Interviewer: The target is a plasmid stabilization system protein from Flavobacteriales, possibly a single domain of it: MRYNLVILDQAQEEINQAYKYYLEISFSVMKSFDDQLEKAYQSLETNPFFQFRYKRLRALPFKSFPYMIFFDINEEEKVVYIYSVFNTNQSPEKYPDR

The starting nanobody, numbered sequentially like the target, is: QVQLVESGGGLVQPGGRLRLSCAASGFTFGIVATQWYRQSPGTERELVAAIASVDDITDYGDSVKGRFTISRDNAKTTVYLEMNSLKPEDTATYYCSALQFGVDYWGRGTQVTVSS

Here is the predicted structure of the unmutated complex.
């Protein structure tokens, strides 16, 4: 079973902001962030049923970076909607509203 | 979808120069970086140069620093690799790669051969 991913506009913008932030450190650090994002995508494509929830969304934390992916699953269409790639240094009050 | 097309490869004598081009088309929004890799038969791909899509942040492999220059033309959605002082060990297939929202896109490659 494989899910298709749809990266919504807020998540796209947040990923771009993370890339810019880590690029100012080095390409190597930015690439490390990207590798964890790719691994997270692979997990969501194969088994997106993570237990942590916030309202109607599920969350998958990164291991080495202060980010979480907030997402929802459309089981009928086999699609995972990625709502946010959230910087966890921010207050939980700013979590995506869904 | 992003499509990447490399061009500018060829046969050149040692000490010569070439300019490679990587033209991006399709949905190019959100490309954060474009990279040049190279690979000789029997070896792993190695990073040659990389450039951010905004800002002038670049990175180079140690073996090409001072000889190669990466640049971009945002109006043409094209990234260039200027290769100077070419050596036989620079002989390889050169691949362009673009990074977009956690996905790598690759071109077909262009051959560079440095030989007497």
């Amino acid at each position: 079973m494989r899910y298709n991913l749809v990266i919504l506009d807020q998540a796209q913008e947040e990923i771009n902001q993370a890339y810019k932030y880590y690029l100012e450190i080095s390409f190597s650090v930015m690439k490390s962030f990207d590798d964890q994002l790719e691994k997270a995508y692979q997990s969501l494509e194969t088994n997106p049923f993570f237990q942590f929830r916030y309202k109607r969304l599920r969350a998958l934390p990164f291991k080495s970076f202060p980010y979480m992916i907030f997402f929802d699953i459309n089981e009928e269409e086999k699609v995972v909607y990625i709502y946010s790639v959230f910087n966890t240094n921010q207050s939980p009050e700013k979590y995506p509203d869904r | 979808q992003v499509q990447l097309v490399e061009s500018g490869g060829g046969l050149v004598q040692p000490g010569g120069r070439l300019r490679l081009s990587c033209a991006a088309s399709g949905f190019t929004f959100g490309i954060v970086a474009t990279q040049w890799y190279r690979q000789s038969p029997g070896t792993e791909r190695e990073l040659v140069a990389a450039i951010a899509s905004v800002d002038d942040i670049t990175d180079y492999g140690d073996s090409v620093k001072g000889r190669f220059t990466i640049s971009r033309d945002n109006a043409k959605t094209t990234v260039y690799l200027e290769m100077n002082s070419l050596k036989p060990e620079d002989t390889a297939t050169y691949y362009c790669s673009a990074l977009q929202f956690g996905v790598d896109y690759w071109g077909r490659g262009t051959q560079v051969t440095v030989s007497s």

Designer: All structures and outcomes here are computed predictions, with no experimental test behind them.

Interviewer: What happens with I51->A + A52->F in the nanobody's CDR2?

Designer: The design is much less likely to bind, by the model. Originally I51 grazes the target's F27, and A52 its L23 and F27. The mutant has no reliable pose. Phenylalanine may crowd that surface, or losing isoleucine may unsettle the loop.

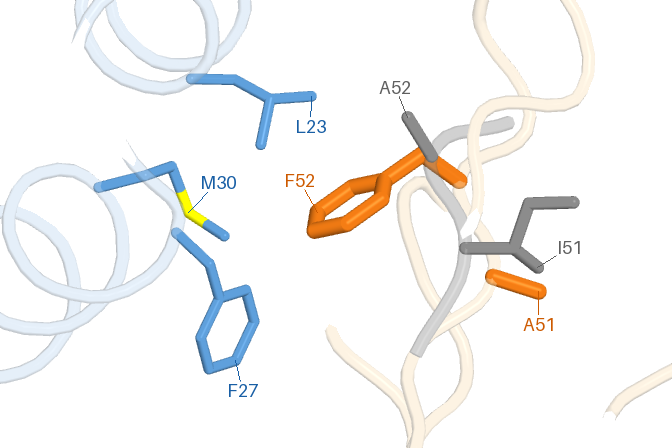
I51->A + A52->F near target L23, F27 and M30, with old side chains gray, new ones orange and target residues blue. Here and below, any dashes link polar atoms that lie close in one sampled model; the text follows the consensus of the predictions, so the two can differ.

Interviewer: And A52->I + F101->M?

Designer: That is expected to reduce affinity sharply. In CDR3, F101 rests against target Q12, I15 and N16, and its backbone hydrogen-bonds to Y41. The model cannot place the mutant confidently, so either change could be responsible.

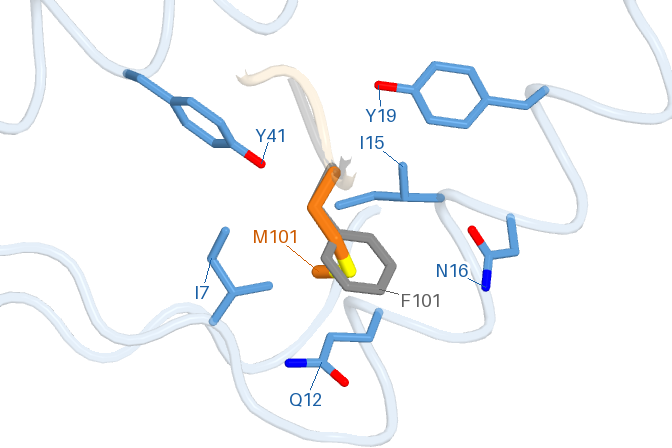
F101->M overlaid on the earlier pose, near target Q12, I15, N16 and Y41.

Interviewer: What about F29->S + G102->S?

Designer: It is a far poorer predicted binder, with no dependable pose. F29 in CDR1 has no steady target contact but might support its own loop. G102 makes a backbone hydrogen bond to target Y19, perhaps in a conformation that suits glycine.

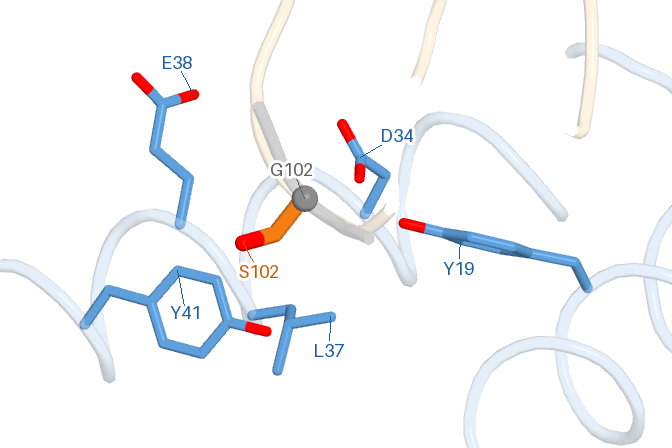
G102->S overlaid on the earlier pose, near target Y19, L37 and Y41.

Interviewer: How does T58->V + D59->M fare in CDR2?

Designer: It is predicted to bind more weakly. Neither residue at 58 steadily touches the target. D59 lies against target F27, and the greasier methionine reaches L23 too. But the pose shifts: although binder Q35 and L47 gain F27, and V54 gains K20, F101 loses Q12, I15 and its hydrogen bond to Y41. Those losses may outweigh the gains.

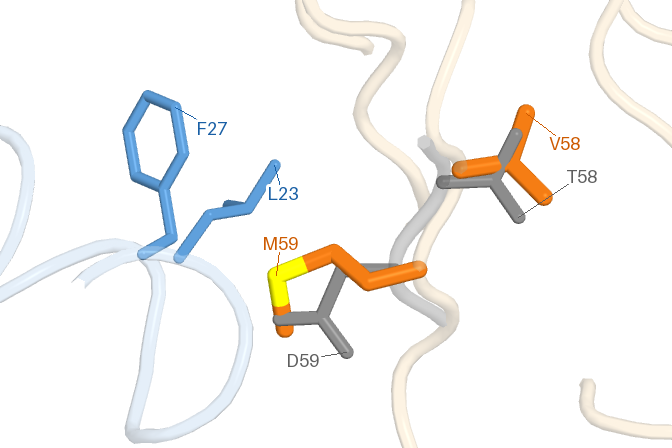
T58->V + D59->M near target L23 and F27, with the old binder overlaid on the new pose.

Interviewer: What does L99->V + G102->M do in CDR3?

Designer: Binding becomes much less likely, by the model, and no clear pose emerges. L99 normally meets target M30 and D34. Valine may fall short of them, while methionine adds bulk beside the backbone bond to Y19.

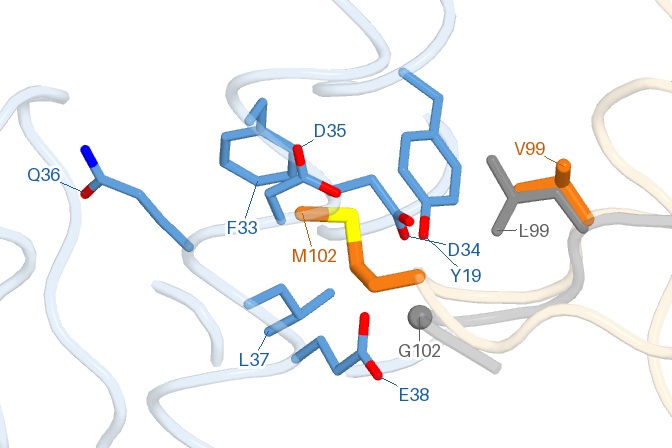
L99->V + G102->M overlaid on the earlier pose, near target Y19, D34 and L37.

Interviewer: And A33->F + F101->L?

Designer: This is expected to enhance affinity, and it becomes the current lead. In CDR1, A33 touched only target F27, whereas phenylalanine spans Y19, L23, F27 and M30, a hydrophobic patch well suited to an aromatic ring. L101 keeps Q12, I15 and the backbone bond to Y41. Binder I31 takes up N16, adding a backbone hydrogen bond.

There are losses: binder V32 leaves Y19, L99 leaves M30, and D104 gives up its salt bridge with K31. Fuller coverage of the patch plausibly compensates, but the mutations' separate effects are unknown.

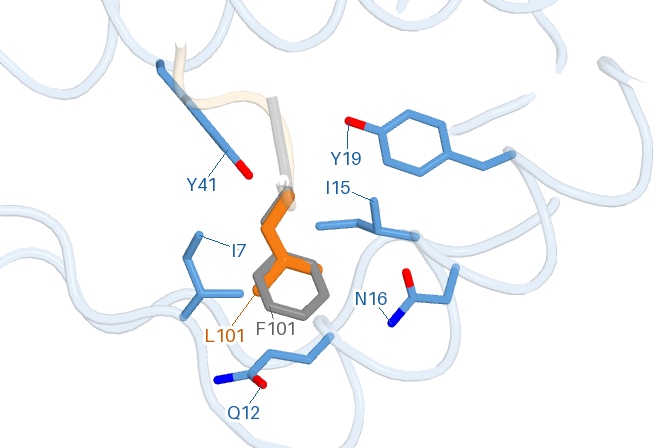
F101->L near target Q12, I15, N16 and Y41.

Interviewer: What does F29->L + V54->H do to that lead?

Designer: It makes a much poorer predicted binder, without a trustworthy pose. F29 only brushes target N16, and V54 in CDR2 brushes L23. Such faint contacts don't explain the drop.

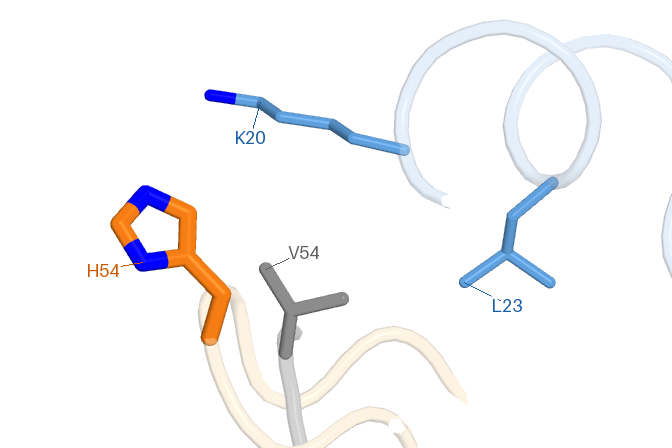
V54->H near target K20 and L23.

Interviewer: How about L101->Q + D104->E in CDR3?

Designer: Predicted affinity falls steeply, and the pose becomes uncertain. Polar glutamine may suit target I15 less well than leucine does. D104 sits near the target's acidic D34 and E38, and glutamate retains that potentially repulsive charge.

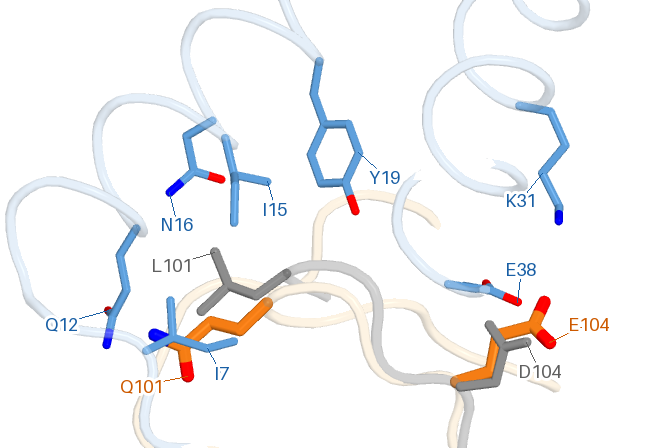
L101->Q + D104->E overlaid on the earlier pose, near target Q12, I15 and E38.

Interviewer: And F33->L + A52->Y?

Designer: The model rates it far less likely to bind and finds no convincing pose. It removes the ring covering target Y19, L23, F27 and M30, and puts a large one where alanine just skims L23 and F27. Either could disturb the fit.

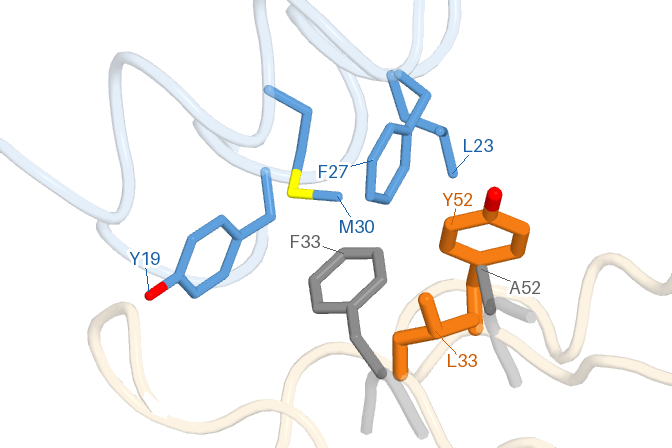
F33->L + A52->Y near target Y19, L23, F27 and M30.

Interviewer: What comes of F33->M + L99->V?

Designer: Much weaker binding is predicted. M33 keeps target F27 and M30 and reaches D34, but lets go of Y19 and L23. V99 only grazes Y19 and D34, where leucine sat firmly against D34. Binder I31 loses N16, and L101 loses I15. New contacts from binder F29, V32 and A52 apparently don't compensate.

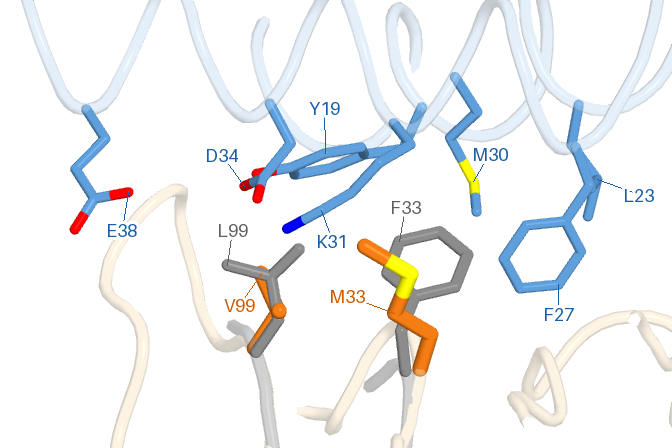
F33->M + L99->V near target Y19, L23, F27, M30 and D34.

Interviewer: And L99->Y + L101->F?

Designer: This is a far poorer predicted binder, with no settled pose. Rings replace the leucines against target D34 and against Q12 and I15. F101 was accommodated in the starting design, so I suspect tyrosine, or the combination with the lead's F33.

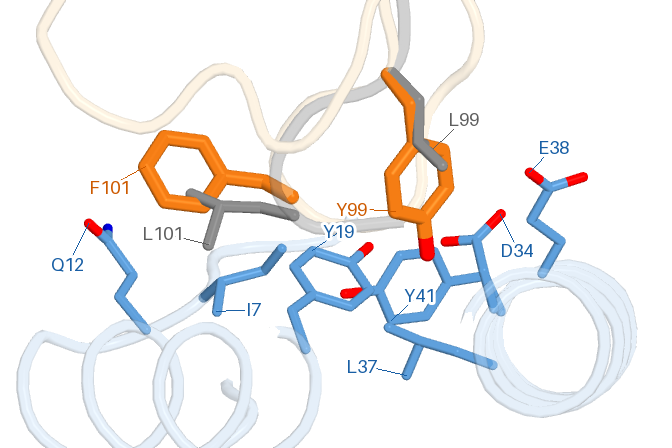
L99->Y + L101->F overlaid on the earlier pose, near target Q12, D34 and Y41.

Interviewer: What about V54->P + G102->A?

Designer: Affinity is expected to drop greatly. P54 loses valine's faint touch on target L23. A102 keeps the backbone bond to Y19 and adds L37 and Y41, while binder L99 gains Y19. The contacts don't explain the result; restricting either loop's backbone might.

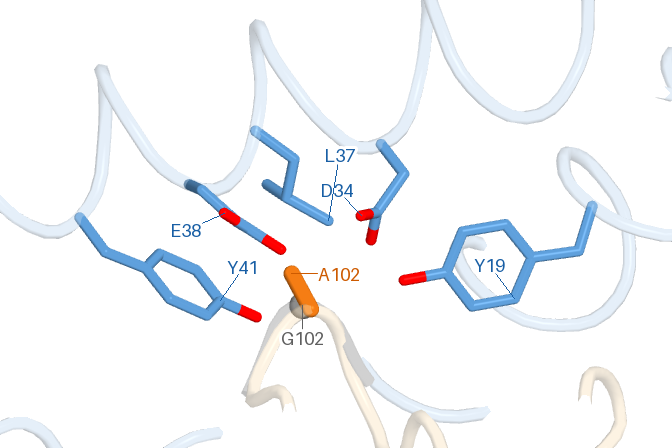
G102->A near target Y19, L37 and Y41.

Interviewer: How does Q35->D + V103->R fare?

Designer: It is predicted to bind more tightly and becomes the current lead. Binder Q35, at the end of CDR1, hardly reached target K31, but aspartate forms a salt bridge with it. In CDR3, V103 only skimmed target Y41, whereas arginine lies against that ring and forms a salt bridge with E45. Both supply complementary charges, though neither is assessed alone.

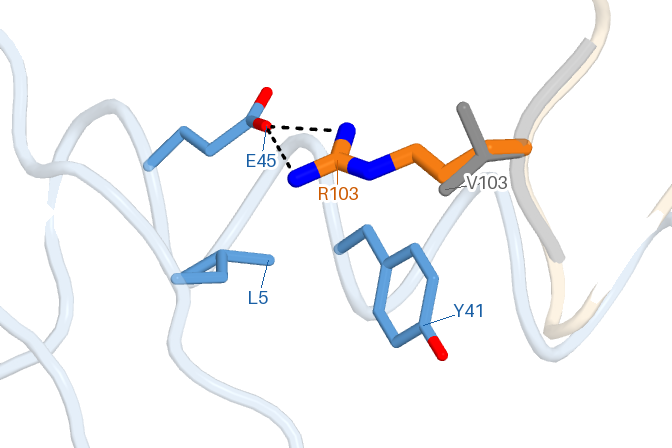
V103->R near target L5, Y41 and E45.

Interviewer: From there, what does F33->L + A52->L do?

Designer: It is expected to reduce affinity substantially. Of the target patch that F33 covered, L33 retains only M30. L52 meets K20 instead of skimming L23 and F27. Binder I31 loses K20, while L99 gains Y19. Uncovering the hydrophobic patch is a plausible cost.

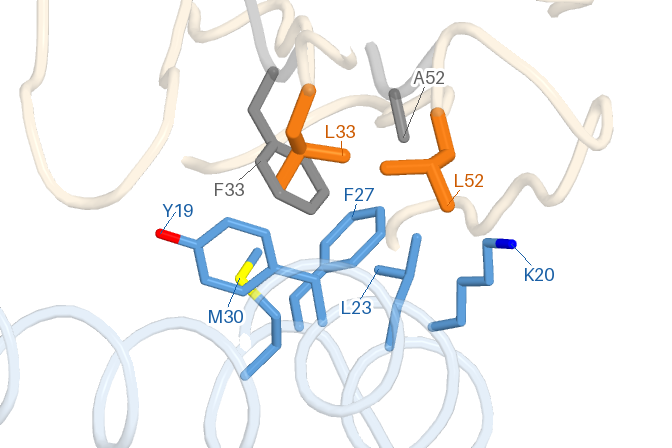
F33->L + A52->L near target Y19, K20, L23, F27 and M30.

Interviewer: And G30->D + D59->N?

Designer: That design is much less likely to bind, by the model, and cannot be placed reliably. G30 in CDR1 lightly touches target N16, and D59 rests on F27. Asparagine is close to aspartate in size, so these contacts offer no clear explanation.

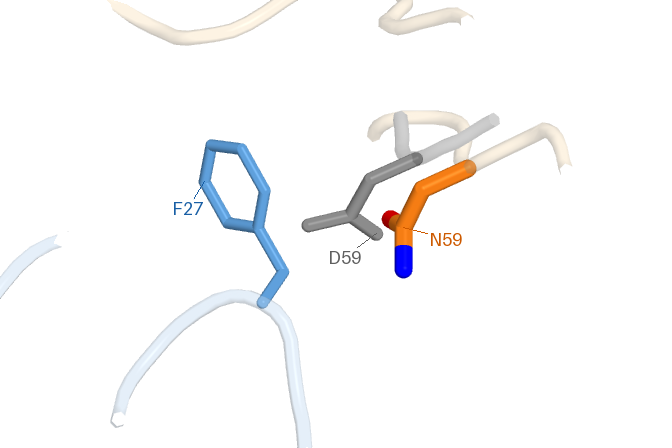
D59->N near target F27.

Interviewer: What happens with V54->F + G102->W?

Designer: Predicted binding is far weaker, with no credible pose. V54 is marginal to target L23, but G102 brings its backbone right up to Y19. Tryptophan may be hard to fit there.

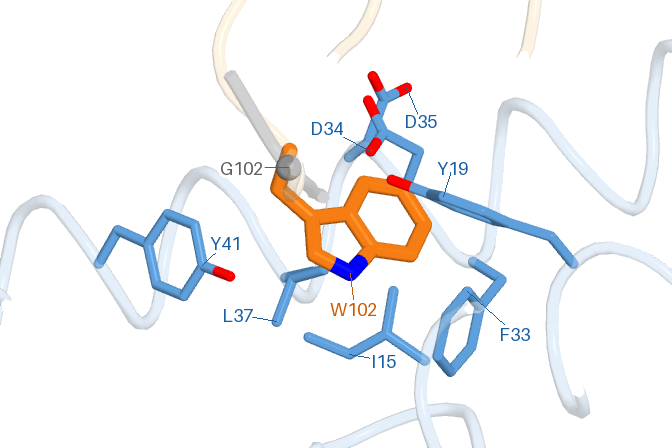
G102->W overlaid on the earlier pose, near target I15, Y19, L37 and Y41.

Interviewer: And L99->P + G102->Y?

Designer: The model gives a much poorer binder and an unresolved pose. Proline replaces the leucine against target D34 and constrains the backbone, while tyrosine replaces the glycine bonded to Y19. Either could reshape CDR3.

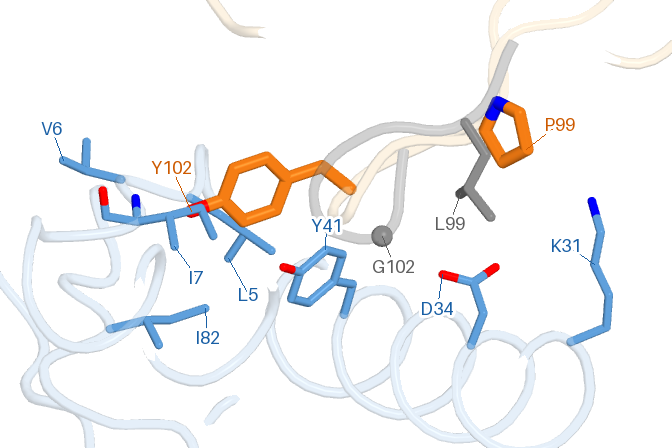
L99->P + G102->Y overlaid on the earlier pose, near target K31, D34 and Y41.

Interviewer: How about G30->R + V54->I?

Designer: A large loss of affinity is expected. R30 makes no steady contact, where glycine brushed target N16. I54 meets K20 instead of grazing L23. Binder I31 loses both K20 and its backbone bond to N16, suggesting that CDR1 is disturbed.

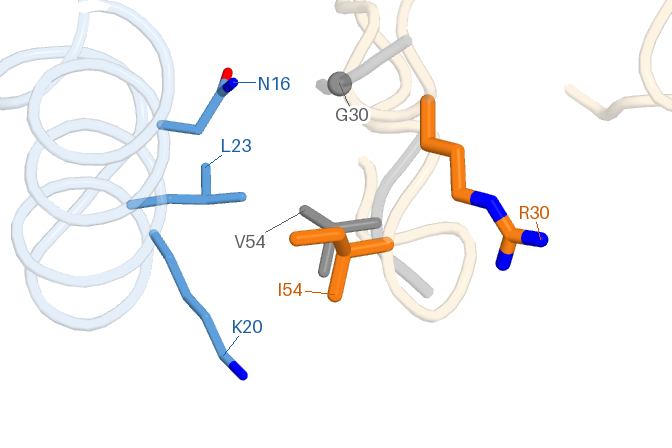
G30->R + V54->I near target N16, K20 and L23.

Interviewer: And D59->E + G102->A?

Designer: It is predicted to bind much more weakly. E59 touches target F27, as aspartate did. A102 keeps the bond to Y19 and adds L37, E38 and Y41. The contacts don't account for the loss, though every design replacing G102 fares badly, which hints that glycine's flexibility matters.

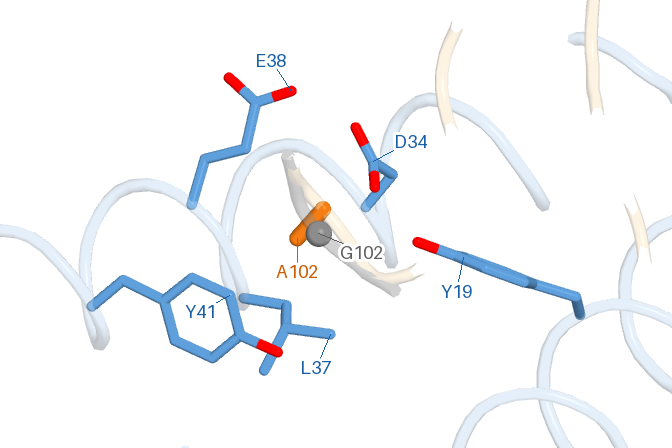
G102->A near target Y19, L37, E38 and Y41.

Interviewer: Which design is best overall?

Designer: The one carrying A33->F + Q35->D + F101->L + V103->R. It is a far better predicted binder than the start, with a confidently modelled interface: QVQLVESGGGLVQPGGRLRLSCAASGFTFGIVFTDWYRQSPGTERELVAAIASVDDITDYGDSVKGRFTISRDNAKTTVYLEMNSLKPEDTATYYCSALQLGRDYWGRGTQVTVSS

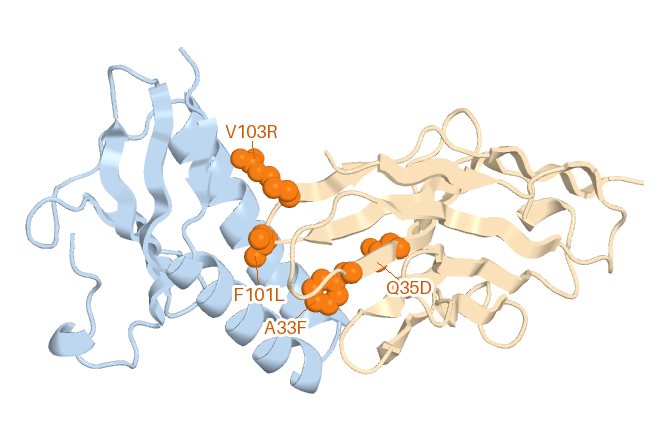
The final complex, with the target pale blue, the binder pale orange and the side chains that differ from the start as orange spheres.

Interviewer: What does this target want from a binder?

Designer: The predictions favor covering its helical face with hydrophobic side chains and matching nearby charges. An aromatic ring at binder position 33 spans target Y19, L23, F27 and M30, with binder A50, I57 and D59 also meeting F27. Leucine at 101 sits against Q12 and I15, leucine at 99 against D34, and isoleucine at 31 against N16 and K20. The backbones of binder 31, 101 and 102 hydrogen-bond to N16, Y41 and Y19, respectively. An acid at 35 pairs with target K31, and arginine at 103 with E45. Binder D104 remains near the like charges of D34 and E38, with no better option established.

The predictions disfavor replacing binder G102 or L99, swapping F33 for leucine or methionine, enlarging A52, or altering G30, V54 or D59. Those mutations all come in pairs, so individual blame is uncertain. Extra contacts alone do not make a better predicted binder, and the favored designs add them while preserving CDR3's backbone hydrogen bonds.